Fitting an antibody to the charged helices of SiaC

How does a binder grip a surface where nonpolar side chains lie among charges? Covering nonpolar groups is favorable, but a charge stripped of water needs a new partner. This site on SiaC, a biofilm regulation phosphoprotein from Betaproteobacteria, poses that problem: its helices mix methionine, isoleucine and phenylalanine with acids and arginines, beside loops bearing tyrosines.

The target sequence is: MQDIHLTGTTSTPAIDTDWTSGRVSLRGDSYPEDAFEFFDPLLTWISRYLAEAQAPLTLDLSLLYINTSSIRMLMDLFDEMEAAHQAGKTVSLTWHYDAENERVAELAEEFREDCSFPFAVLKRAG

The starting antibody Fv is: VH: QVQLVQSGAEVKKPGASVKVSCKASGYTFTEYEMHWVRQAPGQGLEWMGYIILAMGAASYHQNFKDRVTMTRDTSISTAYMELSRLRSDDTAVYYCARDGLVKHAFFTFDIWGQGTTVTVSS VL: DIVMSQSPSSLSASVGDRVTITCKSSQSIASSFRGRNFLAWYQQKPGKSPKLLIYWASNRESGVPDRFSGSGSGTDFTLTISSLQPEDFATYYCQQVYYGYTFGQGTKLEIK

Predicted complex (target, then binder):
């Protein structure tokens, strides 16, 4: 599976995947004009990894502003990770937030409450 | 109390522009997105687009992209929708609506303005 | 663009009747894994703004009477009013919120 390496823009996060290690990172702001189109390659990559790879999947999020359409896509992603967890796959997520961005921290905590796999919400060292 | 109060009715001629305001109170304005929806007489609801109030970035339905501009002034908690090159079929009630609360009501319009009637006639 | 089709376009009913309104999307609005359905229902009375009734196809908004219920998944959705009251005569709209935002054309419910 070909890895994803996207440089972030003003409105879209940077995305990096590594099939060998099972690590995925998203960094920056997310308010793409078409969130489904933007996130579809990542959702496809993760689905293939969970179906084919034996190693753990690890997500690292450092998202600043996230619009509602991007939240919709993250809900789909986290639902897939939860389903994999229930099927015995090793999945984990760490969400780093900036101290001045309490709304992102509140959002991340709400997602954490809905998931049973390891999901950490951590303040970024300043 | 949470509310959205819109500017008053407008009468315009074809080719003109209209700018409708929507003032929010009772909540933190920049934590939400503001949507605009219109309704022609006797017709259904038509989504026009939205603005990310914190960032000022807007996204428009393809039917309006060439004619609509959505802006805001965060110092007075007010969103604006401007529609240019008006035609008679732009006669409608224009609503602002807030996207819902985090967790339960994501992706729904839980609070609506009272509506602004725009009449376009020669 | 995704199309949302409501049926019927209008109906007449009496107080106490059970009423069913349907909404069909041109493609699935369910999430891939949990089947979460990104559909809302709104009520609009003449001269008033729409009011949210149901979110995520089946969850009742706070303050909405128990007689309103939503069901369905994927492409086919239903709003049911179990015992119609005088204040329920209105126009009802479904809305998909997965691929952007699209309203159905509305269903007008009139008193018989």
């Amino acid at each position: 599976m070909q890895d994803i390496h996207l440089t972030g823009t003003t409105s879209t996060p940077a995305i990096d995947t590594d099939w060998t290690s099972g690590r995925v990172s998203l960094r920056g702001d997310s308010y793409p004009e078409d969130a489904f189109e933007f996130f579809d390659p990542l959702l496809t990559w993760i689905s293939r990894y969970l179906a084919e790879a034996q190693a753990p999947l690890t997500l690292d999020l450092s998202l600043l502003y996230i619009n509602t359409s991007s939240i919709r896509m993250l809900m789909d992603l986290f639902d897939e990770m939860e389903a994999a967890h229930q099927a015995g796959k090793t999945v984990s997520l760490t969400w780093h937030y900036d101290a001045e961005n309490e709304r992102v921290a509140e959002l991340a905590e709400e997602f954490r409450e809905d998931c049973s796999f390891p999901f950490a919400v951590l303040k970024r060292a300043g | 109390q949470v509310q959205l109060v819109q500017s008053g009715a407008e009468v315009k001629k074809p080719g003109a522009s209209v700018k409708v305001s929507c003032k929010a109170s009772g909540y933190t304005f920049t934590e939400y997105e503001m949507h605009w929806v219109r309704q022609a007489p006797g017709q259904g609801l038509e989504w026009m687009g939205y603005i990310i109030l914190a960032m000022g970035a807007a996204s428009y339905h393809q039917n309006f992209k060439d004619r609509v501009t959505m802006t805001r002034d965060t110092s007075i908690s007010t969103a604006y929708m401007e529609l240019s090159r008006l035609r008679s079929d732009d006669t409608a009630v224009y609503y602002c609506a807030r996207d819902g609360l985090v967790k339960h009501a994501f992706f729904t319009f839980d609070i609506w303005g009272q509506g602004t009637t725009v009449t376009v006639s020669s | 663009d995704i199309v949302m089709s409501q049926s019927p376009s209008s109906l007449s009913a009496s107080v106490g009747d059970r009423v069913t309104i349907t909404c069909k999307s041109s493609q699935s609005i369910a999430s891939s894994f949990r089947g979460r359905n990104f559909l809302a229902w709104y009520q609009q009375k003449p001269g008033k703004s729409p009011k949210l009734l149901i979110y995520w196809a089946s969850n009742r908004e706070s303050g909405v009477p128990d007689r309103f219920s939503g069901s369905g998944s994927g492409t086919d959705f239903t709003l049911t009013i179990s015992s119609l009251q005088p204040e329920d005569f209105a126009t009802y709209y479904c809305q998909q919120v997965y691929y952007g935002y699209t309203f159905g054309q509305g269903t007008k419910l009139e008193i018989k």

All structures and outcomes here are computed predictions, untested by experiment. HC and LC mark the binder's heavy and light chains, and residues without a chain label belong to SiaC. Numbering is sequential along each chain. Each design is made from, and compared with, the best so far, called the incumbent.

When LC F38W is introduced, the predicted complex is weaker. The phenylalanine only grazes R72, whereas tryptophan rests against R72 and M75, and LC S31 gains a hydrogen bond to D76. These added contacts do not explain the loss.

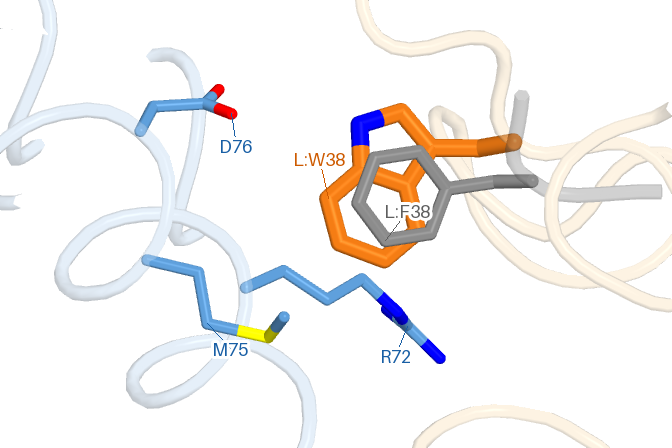
LC F38W beside target R72, M75 and D76, with the old side chain gray, the new one orange and target residues blue. Here and below, any dashes link polar atoms that lie close in one sampled model; only those that persist from model to model count as bonds in the text.

Here LC Y98R keeps predicted binding about steady, and the incumbent stays. Tyrosine lies against R72 and D76 and hydrogen-bonds to D76; arginine makes a salt bridge with D76 instead. That may offset the lost contacts, which include those of LC R36 with M75 and D79.

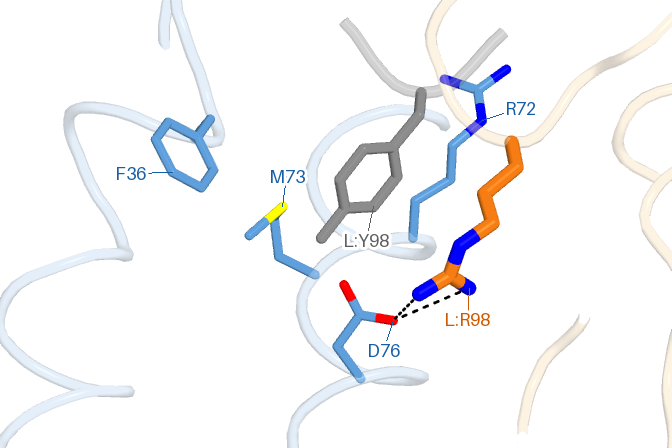
LC Y98R beside target F36, R72 and D76.

After LC F33R, the modelled affinity is lower. The ring lies against D79, but arginine only brushes A83. Nearby acids evidently do not guarantee a salt bridge.

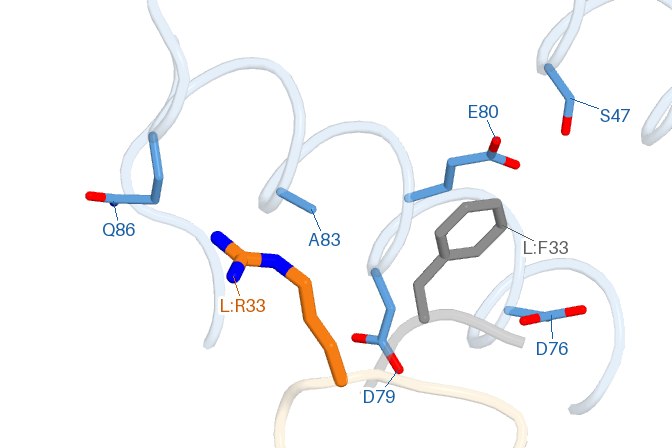
LC F33R beside target D79, E80 and A83.

With HC E33M, LC F33V and LC Y98F installed, the binder is expected to be far inferior. The substitutions remove the groups that hydrogen-bond to T68 and D76 and shrink the side chain covering D79. No reliable pose emerges, and the blame cannot be apportioned.

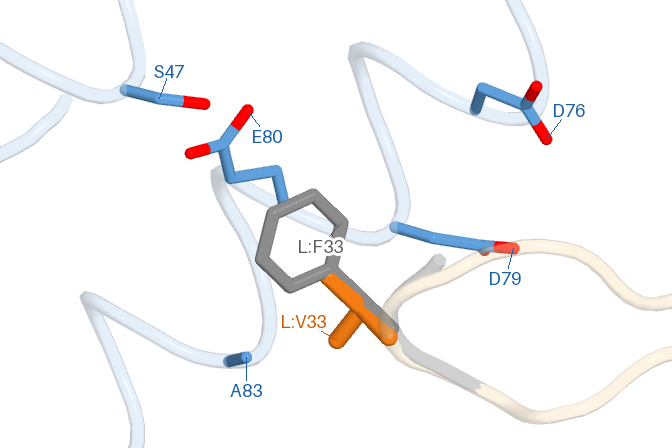
LC F33V, overlaid on the incumbent's pose, beside target D79, E80 and A83.

Evaluating HC K103E, LC R34K and LC R36K suggests poorer predicted binding. The new HC glutamate sits near E110, where like charges may repel. LC K34 moves from D79 to D114, and LC K36 loses the arginine's contact with M75 and salt bridge to D79, although LC F33 gains packing.

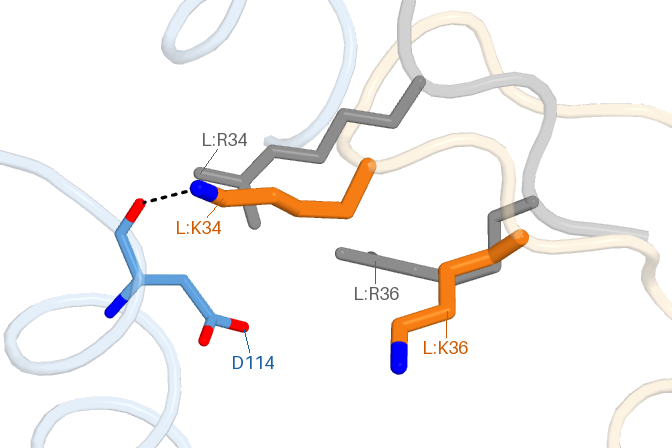
LC R34K and LC R36K near target D114, with the old binder overlaid on the new pose.

The design with HC A57M, HC F107D and LC S31K is predicted to be far looser than the incumbent. Originally HC A57 touches Y31, LC S31 skims D76 and D79, and HC F107 nestles among T68, I71, R72 and M75. The variant cannot be placed confidently. Burying a carboxylate where that ring sat is a plausible cause, though it is not tested alone.

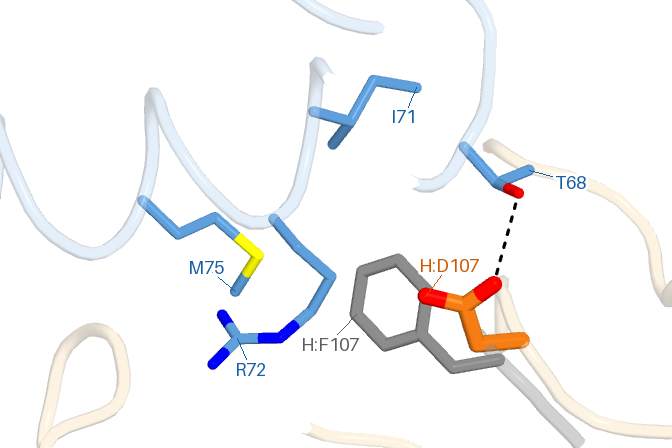
HC F107D beside target T68, I71, R72 and M75.

When LC F38E is introduced, the computed complex is weaker. A glancing contact with R72 becomes a salt bridge, but the hydrogen bonds from LC Y101 to R72 and LC Y98 to D76 disappear. The new pair may disturb a network worth more than itself.

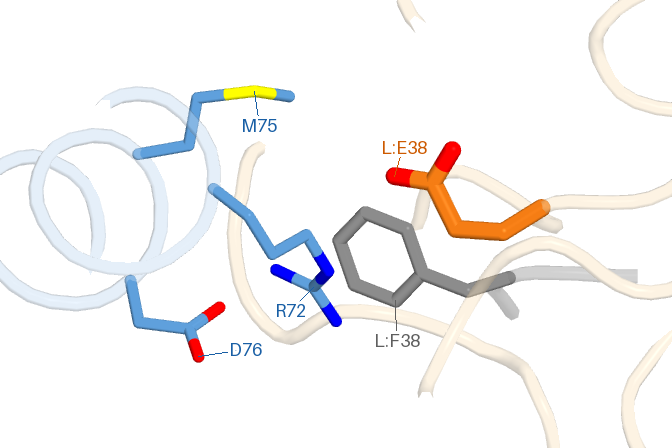
LC F38E beside target R72, M75 and D76.

Here HC E33R sharply lowers predicted binding. Glutamate hydrogen-bonds to both the backbone and side chain of T68. Arginine is longer and cannot accept hydrogen bonds as a carboxylate does, which may be why no dependable pose results.

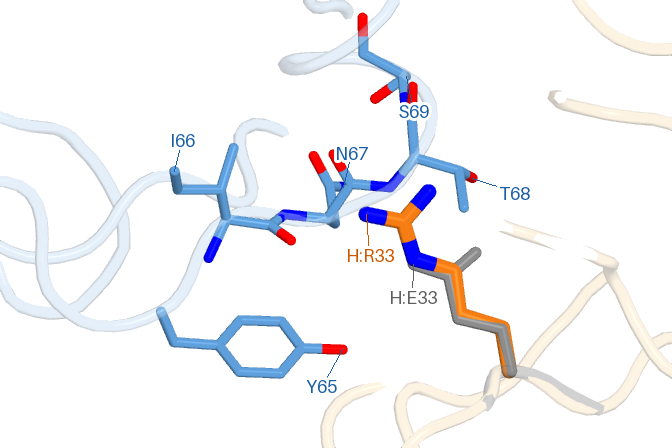
HC E33R, overlaid on the incumbent's pose, beside target Y65, N67 and T68.

After HC E33Y, LC W56L and LC Y99K, the expected affinity is much lower. HC Y33 reaches the I66 backbone and touches N67 and T68, but gives up the hydrogen bonds to T68. LC L56 loses M75, while LC K99 still meets F36. Several losses could contribute.

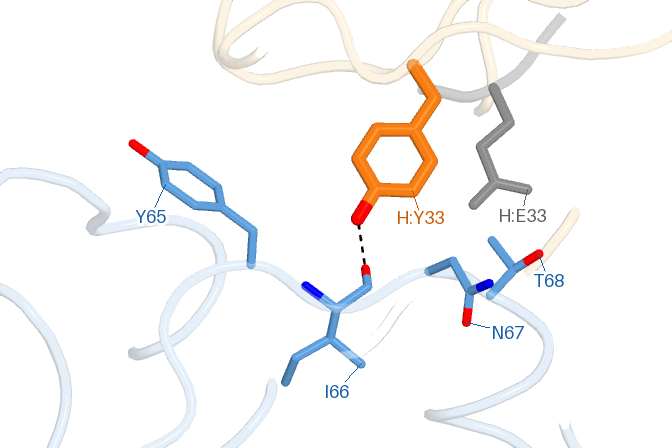
HC E33Y beside target I66, N67 and T68.

With HC D99Y, LC F33K and LC V97D installed, the binder is predicted to be inferior. HC Y99 firms up a marginal contact with T68 and hydrogen-bonds to R72. LC K33 extends from D79 to E80 and A83, and LC D97 adds a salt bridge to its backbone bond with R72. The richer contacts leave the decline unexplained.

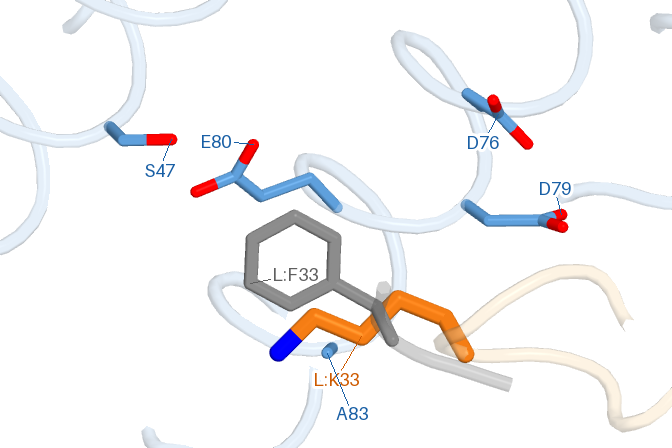
LC F33K beside target D79, E80 and A83.

Modelling HC E33A suggests far poorer binding. Alanine cannot reproduce the hydrogen bonds to T68, and no trustworthy pose is found. Since a small side chain fails as arginine does, the likely problem is loss of the carboxylate itself.

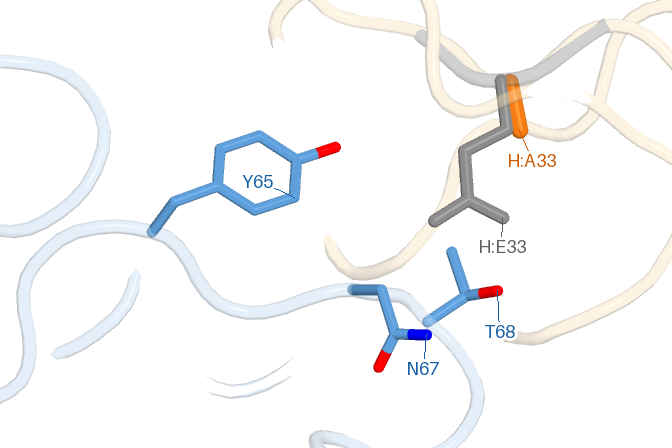
HC E33A, overlaid on the incumbent's pose, beside target Y65, N67 and T68.

The LC Y98V design is computed to be looser than the incumbent. Valine still touches R72 but loses D76, and LC R36 lets go of M75 and D79. LC R36 does the same in the tolerated LC Y98R design, so the missing polar bond to D76 is the likelier cause.

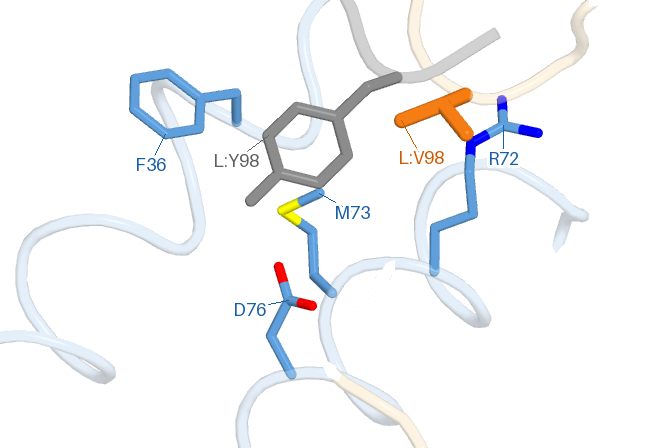
LC Y98V beside target F36, R72 and D76.

When HC Y50A, LC F38L and LC Y101L are introduced, the predicted complex is much weaker. LC L38 settles against R72, but the tyrosines' hydrogen bonds are gone, from HC Y50 to N67 and from LC Y101 to T68 and R72. HC F107 and LC R36 also lose contacts, so the damage may be shared.

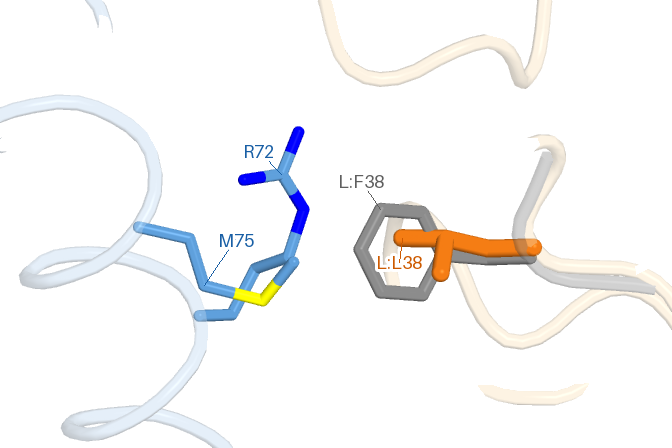
LC F38L beside target R72 and M75, with the old binder overlaid on the new pose.

Here HC E31D, LC R34K and LC F38L keep modelled binding roughly steady, and are not carried forward. HC D31 stays against R103 and adds a hydrogen bond through its own backbone. LC K34 trades D79 for D114, and LC L38 makes no lasting contact. Gains and losses may cancel.

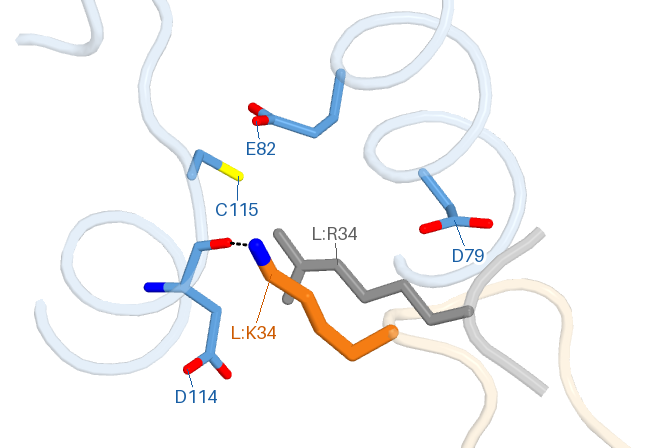
LC R34K beside target D79 and D114, with the old binder overlaid on the new pose.

After HC I52F, the predicted affinity is higher, and this design becomes the incumbent. Phenylalanine keeps isoleucine's contacts with Y31, Y65 and N67 and also reaches I66, while HC E31 gains a salt bridge to R103. A broad ring probably fits these tyrosine-bearing loops more fully.

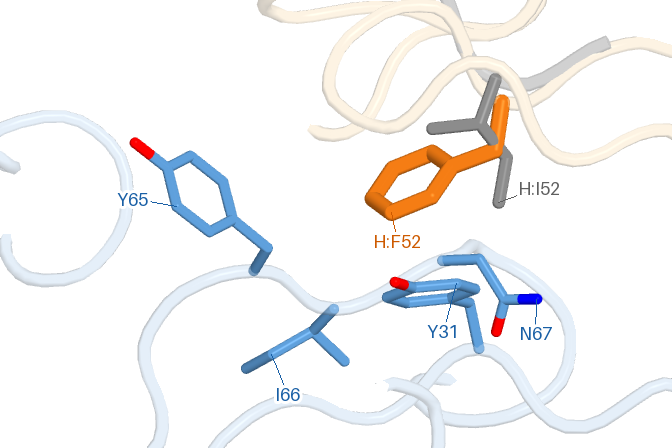
HC I52F beside target Y31, Y65, I66 and N67.

With HC E31D, HC A105L and LC S32K installed, the binder is expected to be superior, and all three join HC I52F in the incumbent. HC L105 lies against E110, F111 and D114, where alanine had no stable contact. HC D31 still touches R103 without the salt bridge, and LC position 32 stays unengaged. The leucine's packing is an attractive explanation, but no design isolates it.

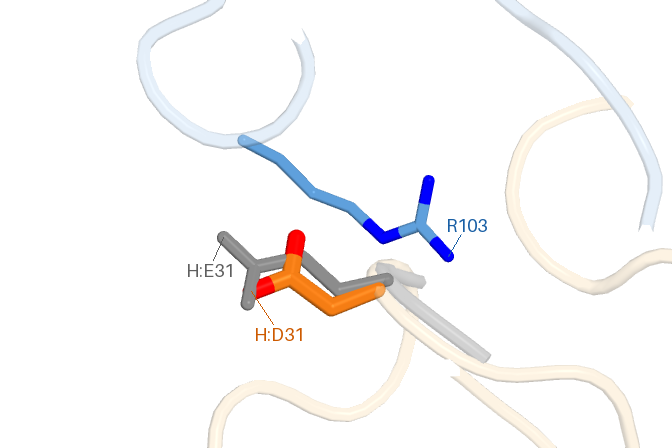
HC E31D beside target R103.

Evaluating LC S31T, LC F33M and LC Y98I suggests poorer predicted binding, so the incumbent stands. LC T31 turns a faint contact with D76 into a hydrogen bond. LC M33 shifts from D79 and A83 toward L43, S47 and L77, and LC I98 exchanges F36 and D76 for M73. LC R34 also loses its bonds to D79 and D114, so the rearrangement may cost more than it returns.

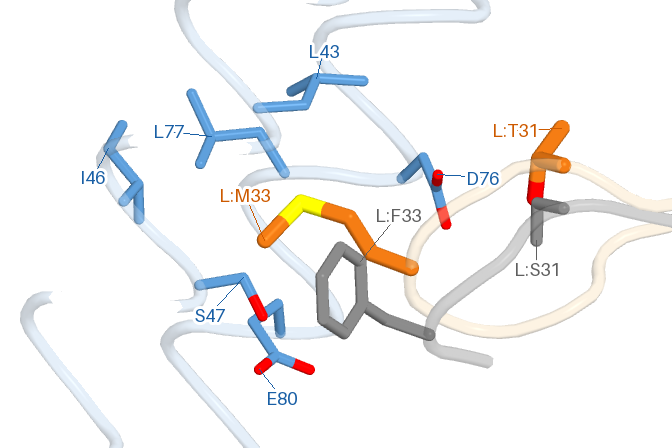
LC F33M and LC S31T beside target L43, S47, D76, L77 and E80, with the old binder overlaid on the new pose.

The best design overall carries HC E31D, HC I52F, HC A105L and LC S32K. It is predicted to bind far better than the start, with a confidently modelled interface.

Its sequence is: VH: QVQLVQSGAEVKKPGASVKVSCKASGYTFTDYEMHWVRQAPGQGLEWMGYIFLAMGAASYHQNFKDRVTMTRDTSISTAYMELSRLRSDDTAVYYCARDGLVKHLFFTFDIWGQGTTVTVSS VL: DIVMSQSPSSLSASVGDRVTITCKSSQSIASKFRGRNFLAWYQQKPGKSPKLLIYWASNRESGVPDRFSGSGSGTDFTLTISSLQPEDFATYYCQQVYYGYTFGQGTKLEIK

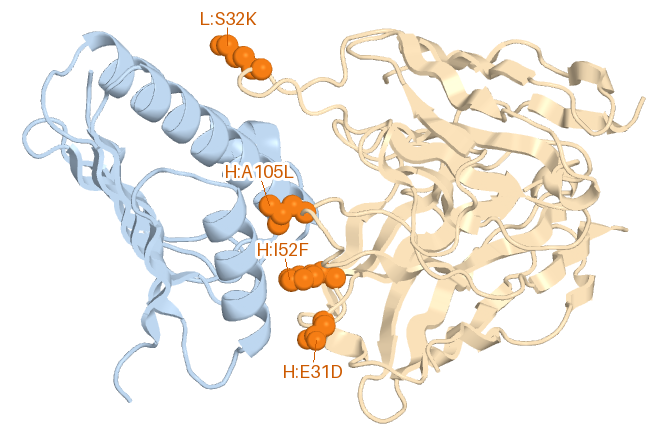
The final complex, with SiaC pale blue, the binder pale orange and side chains that differ from the start as orange spheres.

The predictions favor a binder that preserves its polar anchors and extends its packing around them. The clearest requirement is glutamate at HC 33, facing T68. LC 98 does best with a side chain that can bond to D76, such as tyrosine or arginine. Phenylalanine is favored at HC 52, against Y31 and Y65, and at LC 33, over D79. Evidence from combined substitutions also supports leucine at HC 105, phenylalanine at HC 107, tyrosines at HC 50 and LC 101, and arginine at LC 36.

The predictions disfavor replacing HC E33, putting tryptophan or glutamate at LC 38 and, less certainly, placing acids against E110 or the I71 and M75 patch. An extra contact or salt bridge, particularly around R72, is not enough by itself to improve predicted binding.